Mutating an antibody against a SWIM zinc finger family protein

The antibody Fv covered a mostly helical patch on a SWIM zinc finger family protein from Chromatiaceae, along with the preceding loop and part of a nearby strand. All structures and binding outcomes here came from computational prediction, with nothing tested in the laboratory.

Target, possibly one domain of the protein: MEISFLVAGSATNPYEVTFAKKSDGLSVSCTCPAGERGLHCKHRLAIITGDASAVVSKNLAELEVVRTWLAGSDLEIACSEFREAEKNVEDAKTRFDKVKKRIGKLMAG

Starting antibody: VH: EVQLVESGGGLVQPGGSLRLSCAASGFTFSKYGMHWVRQAPGKGLEWVASIYTSSGLTSYADSVKGRFTISADTSKNTAYLQMNSLRAEDTAVYYCARDTYVITTGGGPEVLLALDYWGQGTLVTVSS VL: DIQMTQSPSSLSASVGDRVTITCRASQSIYNYLAWYQQKPGKAPKLLIYSASSLQSGVPSRFSGSRSGTDFTLTISSLQPEDFATYYCQQSRDYPWTFGQGTKVEIK

Structure prediction before any mutation:
């Protein structure tokens, strides 16, 4: 079974994100440049992590169906781990910048 | 047994406000979509609004957008419809209804996106 | 918005007749179509979901079918309790929309 959404991006025409549910798995594709190269993309990640703000197609009830497919899936787990890792990088960057400023102050006397 | 009970209907002047309630029982409220559907006297059915309580996703008919707000309180198993700036054309029986969005059968995933249980309705009359 | 054009608006039939009600969608809605029965002064009752799946507790004389954007509700042998108004409804896109209804009356 497949469910598709139109997602606004930088292009004039929206991209199409498609979730395909089979008995043994879930796959997700996107027609954006990153998706066509086999790379992950922000369009798919946003929907998987519960952010539908860029969805422009009117089949929004189908987001709830996709949520049931995602619940407990390897894909949901991996995307949740990705968000946590991103947050840790951001926090480390903030701490790095804070320490860098403190060192600069001490060296100036 | 699934039950939905609407309340809060009544007579109100144009420009007025009402809050409708839909008390739900007999199912896990947070796992379903809740909808409001209205029927003007002698007329057909019109979908008004929906909420999916797990995601908070809401949607509205154009005729009520900006005036009506659907919400849900999962601790009370109750959906609400706040109706502001009421007009004569809002006069109707208002039903709440339950939507289930997935049923898995032995043959694979099956999508239900349909209103499987309805309350008895509450009448809203908007009249000078 | 997806328009649902339901026909006929009303019909008269006898007990035992085969009754067919048609609903056409203005664009593809796949199998996201439901049929409801409503009796005077009562809430609608779900009969058919996903175009052809029978809701639990609904008699087997009711059936639904799809051909492209054309949907059909069939009552194979009309019973006295089947005199009511019937509505189709699409759930593919918001706003969800209903057909205008078909009143089935005793002849």
């Amino acid at each position: 079974m497949e469910i598709s959404f139109l997602v606004a991006g930088s292009a004039t025409n929206p991209y199409e994100v498609t979730f395909a549910k089979k008995s043994d798995g879930l796959s997700v594709s996107c027609t954006c440049p990153a998706g066509e190269r086999g790379l992950h993309c922000k369009h798919r990640l946003a929907i998987i992590t519960g952010d539908a703000s860029a969805v422009v197609s009117k089949n929004l009830a189908e987001l709830e169906v996709v949520r049931t497919w995602l619940a407990g899936s390897d894909l949901e787990i991996a995307c949740s781990e990705f968000r946590e890792a991103e947050k840790n990088v951001e926090d480390a960057k903030t701490r790095f910048d804070k320490v860098k400023k403190r060192i600069g102050k001490l060296m100036a006397g | 047994e699934v039950q939905l009970v609407e309340s809060g209907g009544g007579l109100v002047q144009p420009g007025g406000s009402l809050r409708l309630s839909c008390a739900a029982s007999g199912f896990t409220f947070s796992k379903y979509g809740m909808h409001w559907v209205r029927q003007a006297p002698g007329k057909g059915l019109e979908w008004v609004a929906s909420i999916y309580t797990s995601s908070g996703l809401t949607s509205y008919a154009d005729s009520v957008k900006g005036r009506f707000t659907i919400s849900a309180d999962t601790s009370k198993n109750t959906a609400y419809l706040q109706m502001n700036s009421l007009r004569a054309e809002d006069t109707a029986v208002y039903y709440c209804a339950r939507d289930t969005y997935v049923i898995t059968t032995g043959g694979g995933p099956e999508v239900l996106l349909a209103l499987d249980y309805w309350g008895q309705g509450t009448l809203v009359t908007v009249s000078s | 918005d997806i328009q649902m054009t339901q026909s006929p608006s009303s019909l008269s039939a006898s007990v035992g007749d085969r009754v067919t009600i048609t609903c056409r969608a203005s664009q593809s809605i796949y199998n996201y179509l439901a049929w409801y029965q409503q009796k005077p002064g009562k809430a609608p009752k779900l009969l058919i979901y996903s175009a052809s799946s029978l809701q639990s507790g609904v008699p087997s004389r009711f059936s639904g079918s799809r051909s492209g954007t054309d949907f059909t509700l069939t009552i194979s042998s009309l019973q006295p309790e089947d005199f009511a108004t019937y509505y189709c409804q699409q759930s593919r896109d918001y706003p969800w929309t209903f057909g205008q209804g078909t009143k089935v009356e005793i002849k």

Residues are numbered sequentially along each chain. The target's loop presented K58 and N59, and its strand M1 and I3. Its helix mixed nonpolar L60, A61 and V65 with acidic E62 and E64, followed by R67 and T68. Each variant was made from the parent sequence, the best design up to that point.

Variant 1. Light-chain Y32R and Y94D replaced two tyrosines: Y32 hydrogen-bonded to target E62, while Y94 touched L60 and A61 and shared a backbone hydrogen bond with K58. The pair was predicted to destabilize the complex greatly. No reliable pose emerged, so contacts could not explain the result.

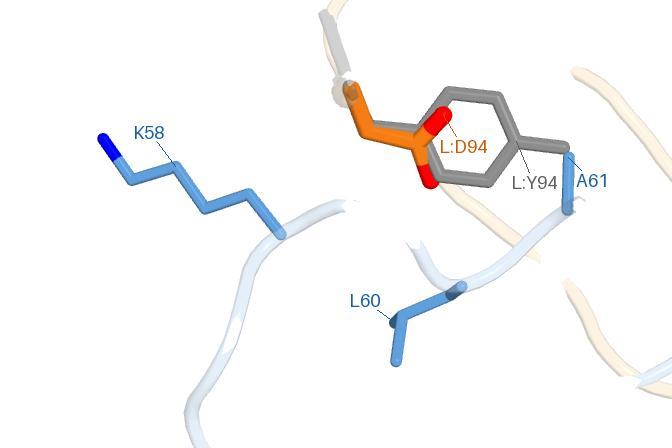
Light-chain Y94D is shown with the old side chain in gray, the new one in orange, and target K58, L60 and A61 in blue. Throughout, dashed lines are the polar contacts of just the one model drawn; the discussion ignores those that don't recur across predictions.

Variant 2. Light-chain Y32K and Y94V changed the same tyrosines, and W96N replaced a tryptophan resting on target A61. A large predicted loss followed, with the antibody's placement uncertain. Small, polar asparagine may have covered the alanine's methyl group poorly, though its effect was not isolated.

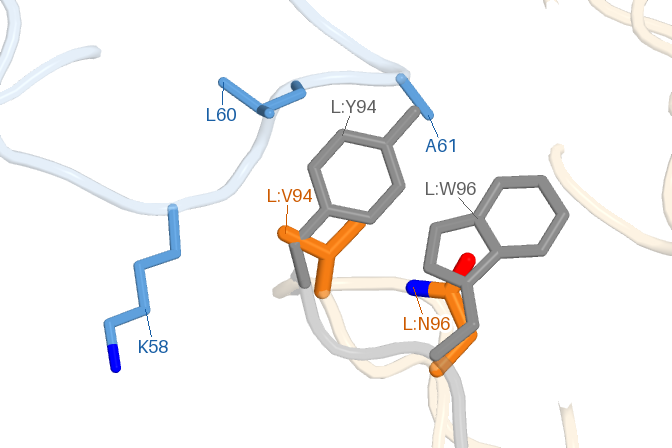
Light-chain Y94V and W96N appear with target K58, L60 and A61.

Variant 3. Heavy-chain Y101F and L113I accompanied light-chain Y32W. Y101 had touched target E64, V65 and T68, L113 had met A61 and V65, and Y32 had bonded to E62. Although conservative, the mutations were predicted to diminish binding sharply and gave no dependable pose. Side-chain shape may have mattered as much as chemical class.

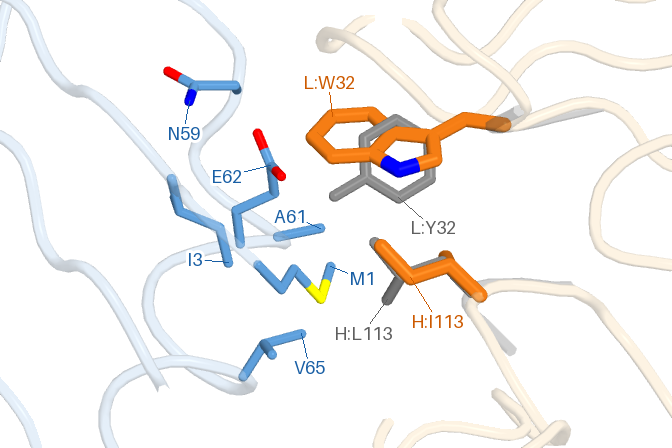
Light-chain Y32W and heavy-chain L113I appear with target residues including A61, E62 and V65.

Variant 4. Light-chain Y32N and D93T altered the residues contacting target E62 and K58, respectively. The predicted loss was large, and the new contacts were unclear. Asparagine may have been too short to reach E62, while threonine removed a negative charge beside the lysine.

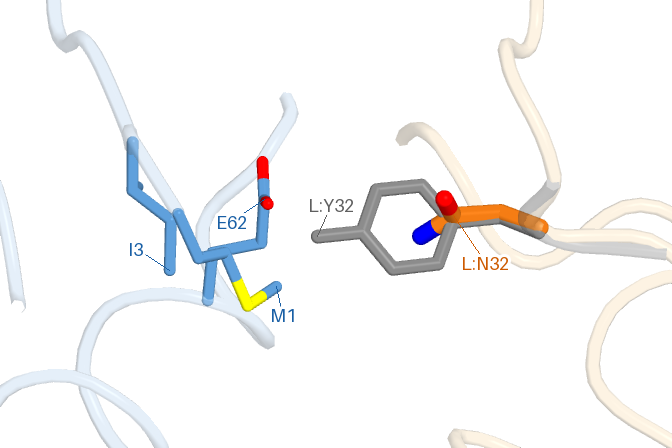
Light-chain Y32N is drawn with target M1, I3 and E62.

Variant 5. Heavy-chain Y52K and L113F came with light-chain R92V. Y52 had lain against target A61 and E64, and L113 against A61 and V65; R92 had touched N59 and formed a salt bridge with E62. The set was predicted to destabilize the complex severely, leaving no credible pose. Valine cannot form a salt bridge, which was one plausible cost.

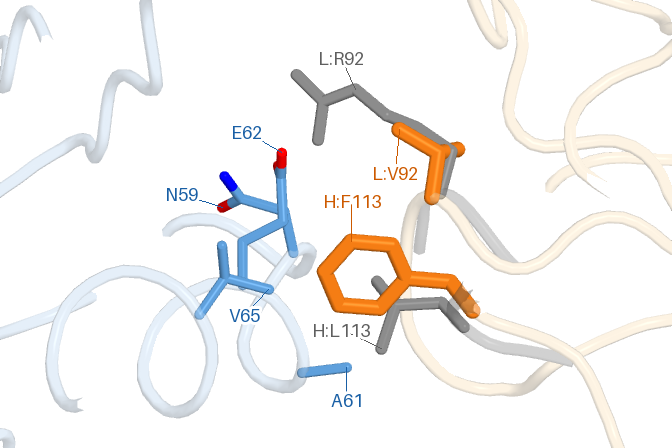
Heavy-chain L113F and light-chain R92V appear with target N59, A61, E62 and V65.

Variant 6. Heavy-chain Y101K and V102N changed neighbors that both touched target V65 and T68, with Y101 also reaching E64. Binding was predicted to diminish greatly. The pose was unresolved, but charged and polar groups probably made poor partners for nonpolar V65.

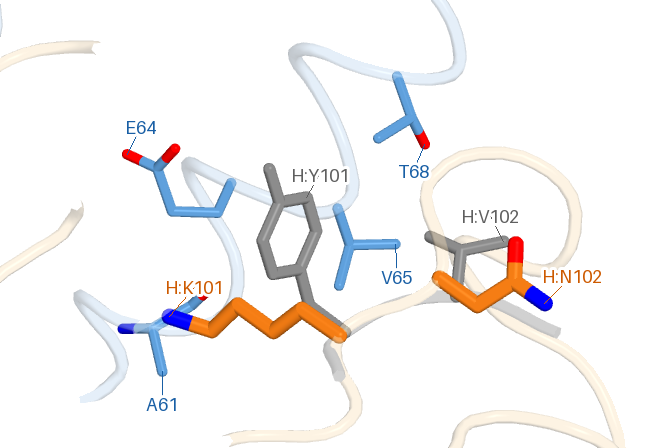
Heavy-chain Y101K and V102N appear with target A61, E64, V65 and T68.

Variant 7. Heavy-chain Y52R replaced the ring against target A61 and E64, and light-chain D93N neutralized the aspartate beside K58. This brought a clear predicted loss and no trustworthy pose. Arginine can pair with glutamate, but perhaps could not replace the ring's packing.

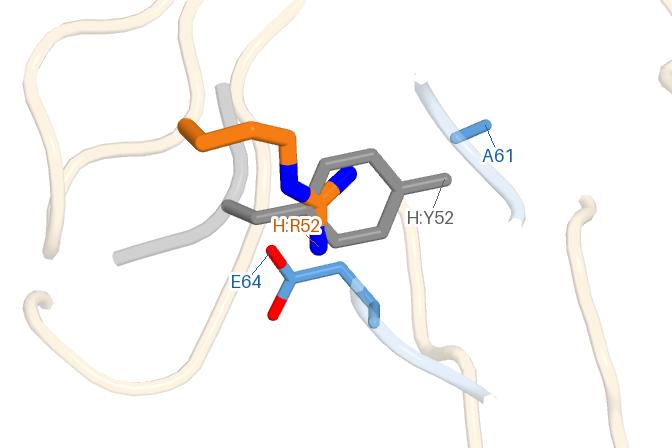
Heavy-chain Y52R is shown with target A61 and E64.

Variant 8. Heavy-chain L57Y changed a contact with target L60, while light-chain R92N and W96K changed those with N59, E62 and A61. Together they were predicted to destabilize the complex greatly, and the interface could not be placed reliably. Losing a salt bridge while introducing a charge near A61 may have been costly.

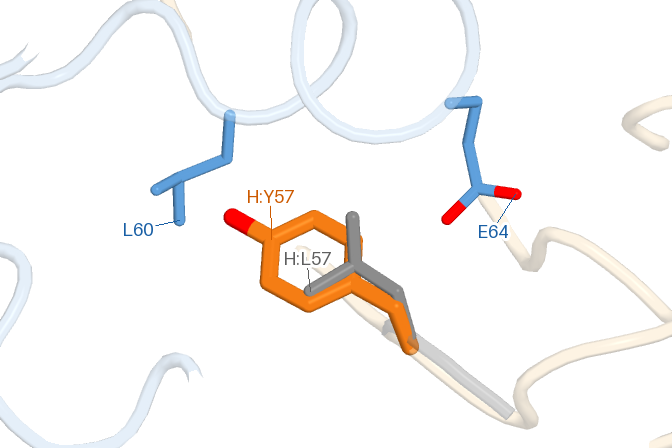
Heavy-chain L57Y is drawn with target L60 and E64.

Variant 9. Heavy-chain S54A removed a hydroxyl bonded to target E64, and V102Y enlarged a side chain touching V65 and T68. The result was a large predicted loss with uncertain contacts. Tyrosine may have been too bulky for the valine's place against the helix.

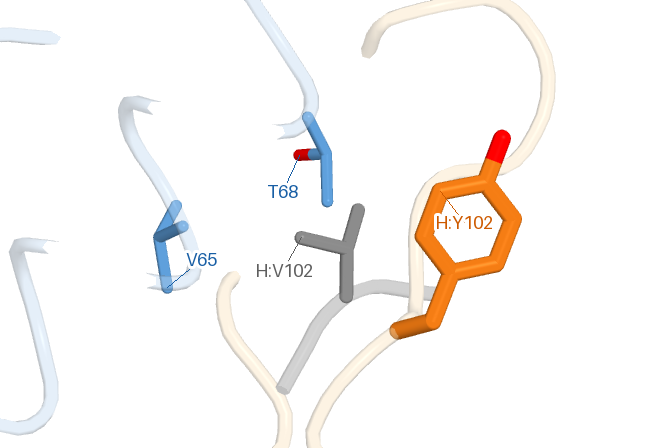
Heavy-chain V102Y appears with target V65 and T68.

Variant 10. Light-chain Y32F removed the hydroxyl bonded to target E62, and D93S shortened the residue touching K58. They were predicted to diminish binding steeply, without a convincing pose. Phenylalanine offers glutamate no hydrogen bond, a possible cause that could not be separated from losing the aspartate.

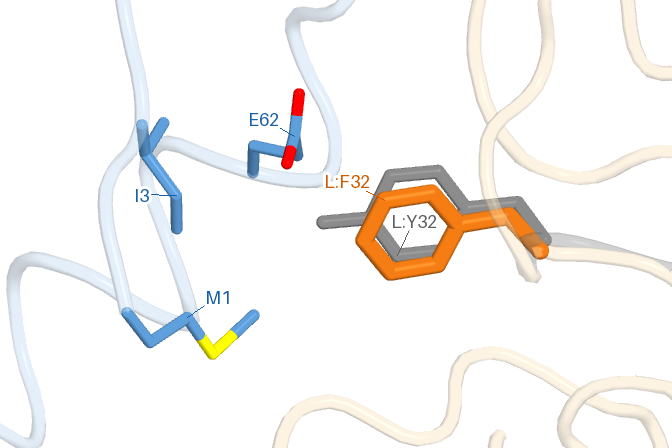
Light-chain Y32F is shown with target M1, I3 and E62.

Variant 11. Light-chain Y30N, Y32R and Y94D replaced three tyrosines. Y30 had no consistent target contact, Y32 bonded to target E62, and Y94 met K58, L60 and A61. The combination was predicted to boost binding and became the parent sequence. R32 formed a salt bridge with E62. D94 kept the backbone bond to K58, which needs no ring, but lost the packing on L60 and A61; heavy-chain V111 also left target M1. Only Y30N distinguished this from variant 1, so it was decisive in this background. N30 had no consistent target contact either, suggesting an indirect effect, perhaps on loop shape.

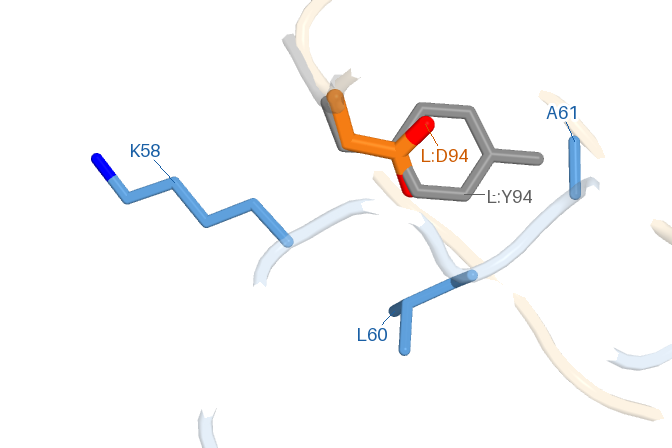
Light-chain Y94D appears with target K58, L60 and A61.

Variant 12. Heavy-chain S55D and Y101W joined light-chain R92W. S55 had hydrogen-bonded to target E64, Y101 had touched E64 and V65, and R92 had engaged N59 and E62. A large predicted loss left the pose undetermined. Adding an acid and removing a base probably suited the two target glutamates poorly.

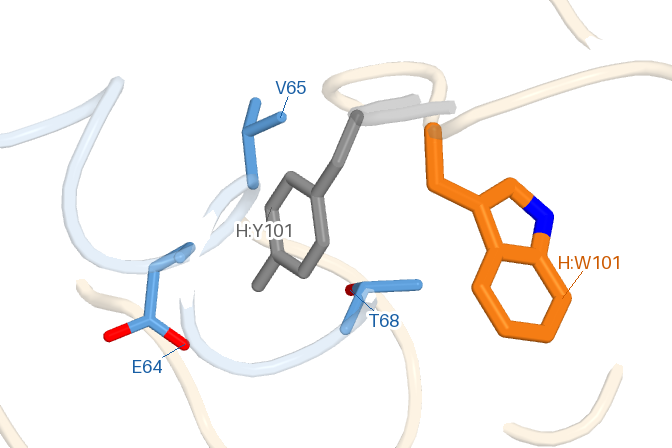
Heavy-chain Y101W is drawn with target E64, V65 and T68.

Variant 13. Heavy-chain S54G replaced a serine that by then hydrogen-bonded to target R67, and Y101I replaced the ring against E64 and V65. The pair was predicted to stabilize the complex and was carried into the parent sequence. I101 kept both contacts, while G54 made no lasting one. Heavy-chain S55 gained packing against target R67, and heavy-chain L57 against E64. Glycine may have let its loop settle closer, or isoleucine may have fitted better; neither was tested alone.

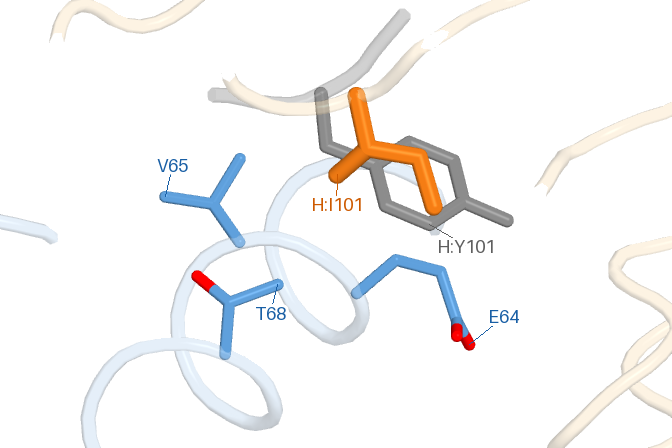
Heavy-chain Y101I is shown with target E64, V65 and T68.

Variant 14. Heavy-chain Y52G and L113W were combined with light-chain D93N. Y52 had covered target A61 and E64, L113 had met A61, E62 and V65, and D93 had touched K58. Binding was predicted to diminish sharply, with no reliable placement. Glycine may have left a gap while tryptophan crowded the helix.

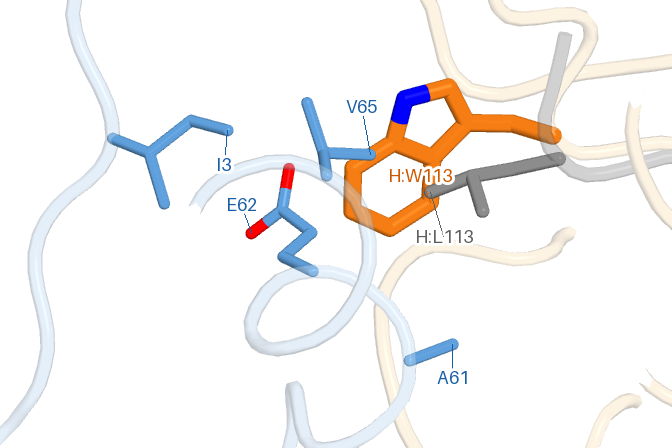
Heavy-chain L113W appears with target I3, A61, E62 and V65.

Variant 15. Heavy-chain I101D and V111A changed two residues touching target V65, with I101 also against E64. The predicted loss was large and the pose doubtful. Aspartate may have repelled E64, and both mutations offered V65 less nonpolar surface.

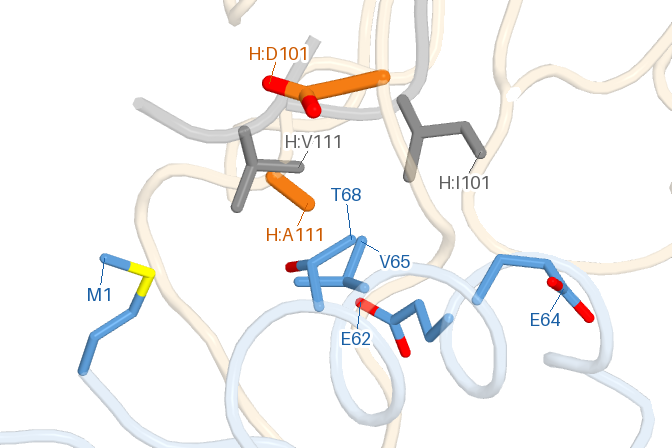
Heavy-chain I101D and V111A appear with target M1, E62, E64, V65 and T68.

Variant 16. Heavy-chain Y52L replaced the ring on target A61 and E64, while T53S changed a residue without consistent contact. They were predicted to diminish binding. L52 kept both partners, but the pose shifted. Light-chain N30 gained hydrogen bonds to target S4 and E16, and heavy-chain V111 regained M1. However, heavy-chain S55 lost target E64 and R67, and I101 lost E64. The helix contacts apparently mattered more than those gained elsewhere.

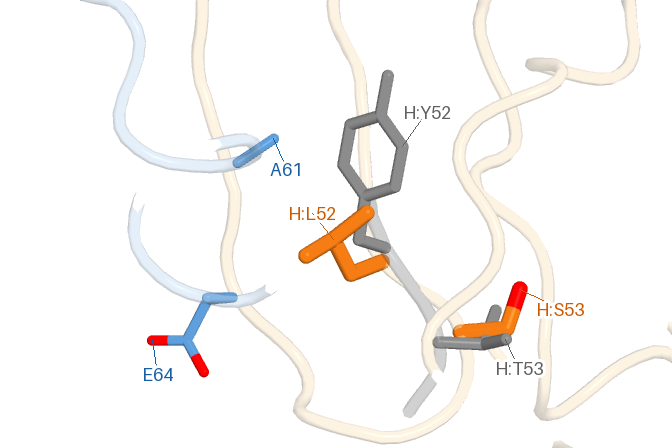
Heavy-chain Y52L and T53S are drawn with target A61 and E64.

Variant 17. Heavy-chain P109V changed a residue grazing target M1, and light-chain N31S one with no regular target contact. Predicted binding was essentially unchanged, so the parent sequence stayed. V109 still only brushed M1 and S31 remained unengaged, although heavy-chain V111 gained packing on M1. Both mutated positions seemed peripheral.

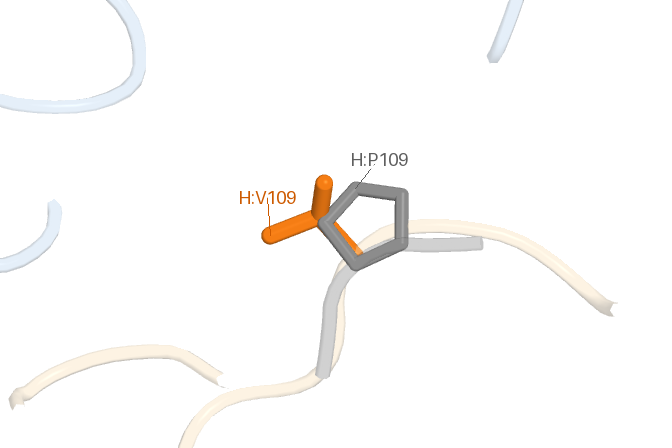
Heavy-chain P109V is shown with no target residue near enough to draw.

Variant 13 was the best overall, carrying light-chain Y30N, Y32R and Y94D with heavy-chain S54G and Y101I. It represented a large predicted gain over the start, although confidence in its modelled interface was only moderate.

Final antibody: VH: EVQLVESGGGLVQPGGSLRLSCAASGFTFSKYGMHWVRQAPGKGLEWVASIYTGSGLTSYADSVKGRFTISADTSKNTAYLQMNSLRAEDTAVYYCARDTIVITTGGGPEVLLALDYWGQGTLVTVSS VL: DIQMTQSPSSLSASVGDRVTITCRASQSINNRLAWYQQKPGKAPKLLIYSASSLQSGVPSRFSGSRSGTDFTLTISSLQPEDFATYYCQQSRDDPWTFGQGTKVEIK

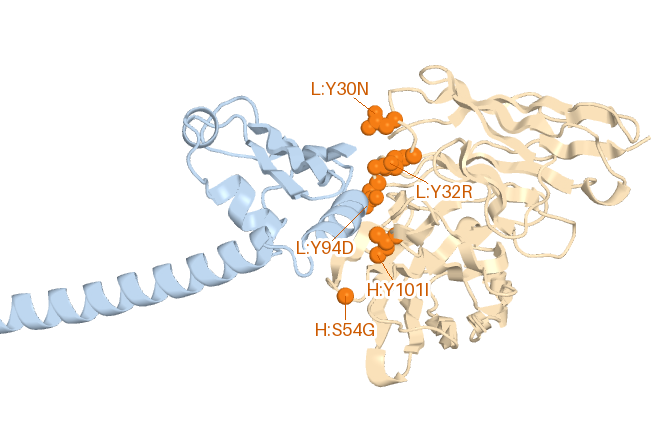
The final complex shows the target in pale blue, the antibody in pale orange, and the mutated side chains as orange spheres.

The predictions favored polar partners for the target's glutamates: positive light-chain R32 and R92 for E62, and the hydroxyl of heavy-chain S55 for E64. Light-chain D93 and the backbone of D94 held target K58, but the R32 and D94 pair was favored only alongside light-chain N30. They also favored aromatic heavy-chain Y52 and light-chain W96 over target A61, aliphatic heavy-chain I101, V102, V111 and L113 around target V65, and heavy-chain L57 on target L60, with flexible G54 in its loop.

Because mutations came in groups, the cautions remained inferences. The predictions disfavored replacing Y52 or either R92 or D93, putting charged side chains at heavy-chain 55 or 101, enlarging heavy-chain 102 or 113, and trading contacts on the helix for contacts at the edge of the site.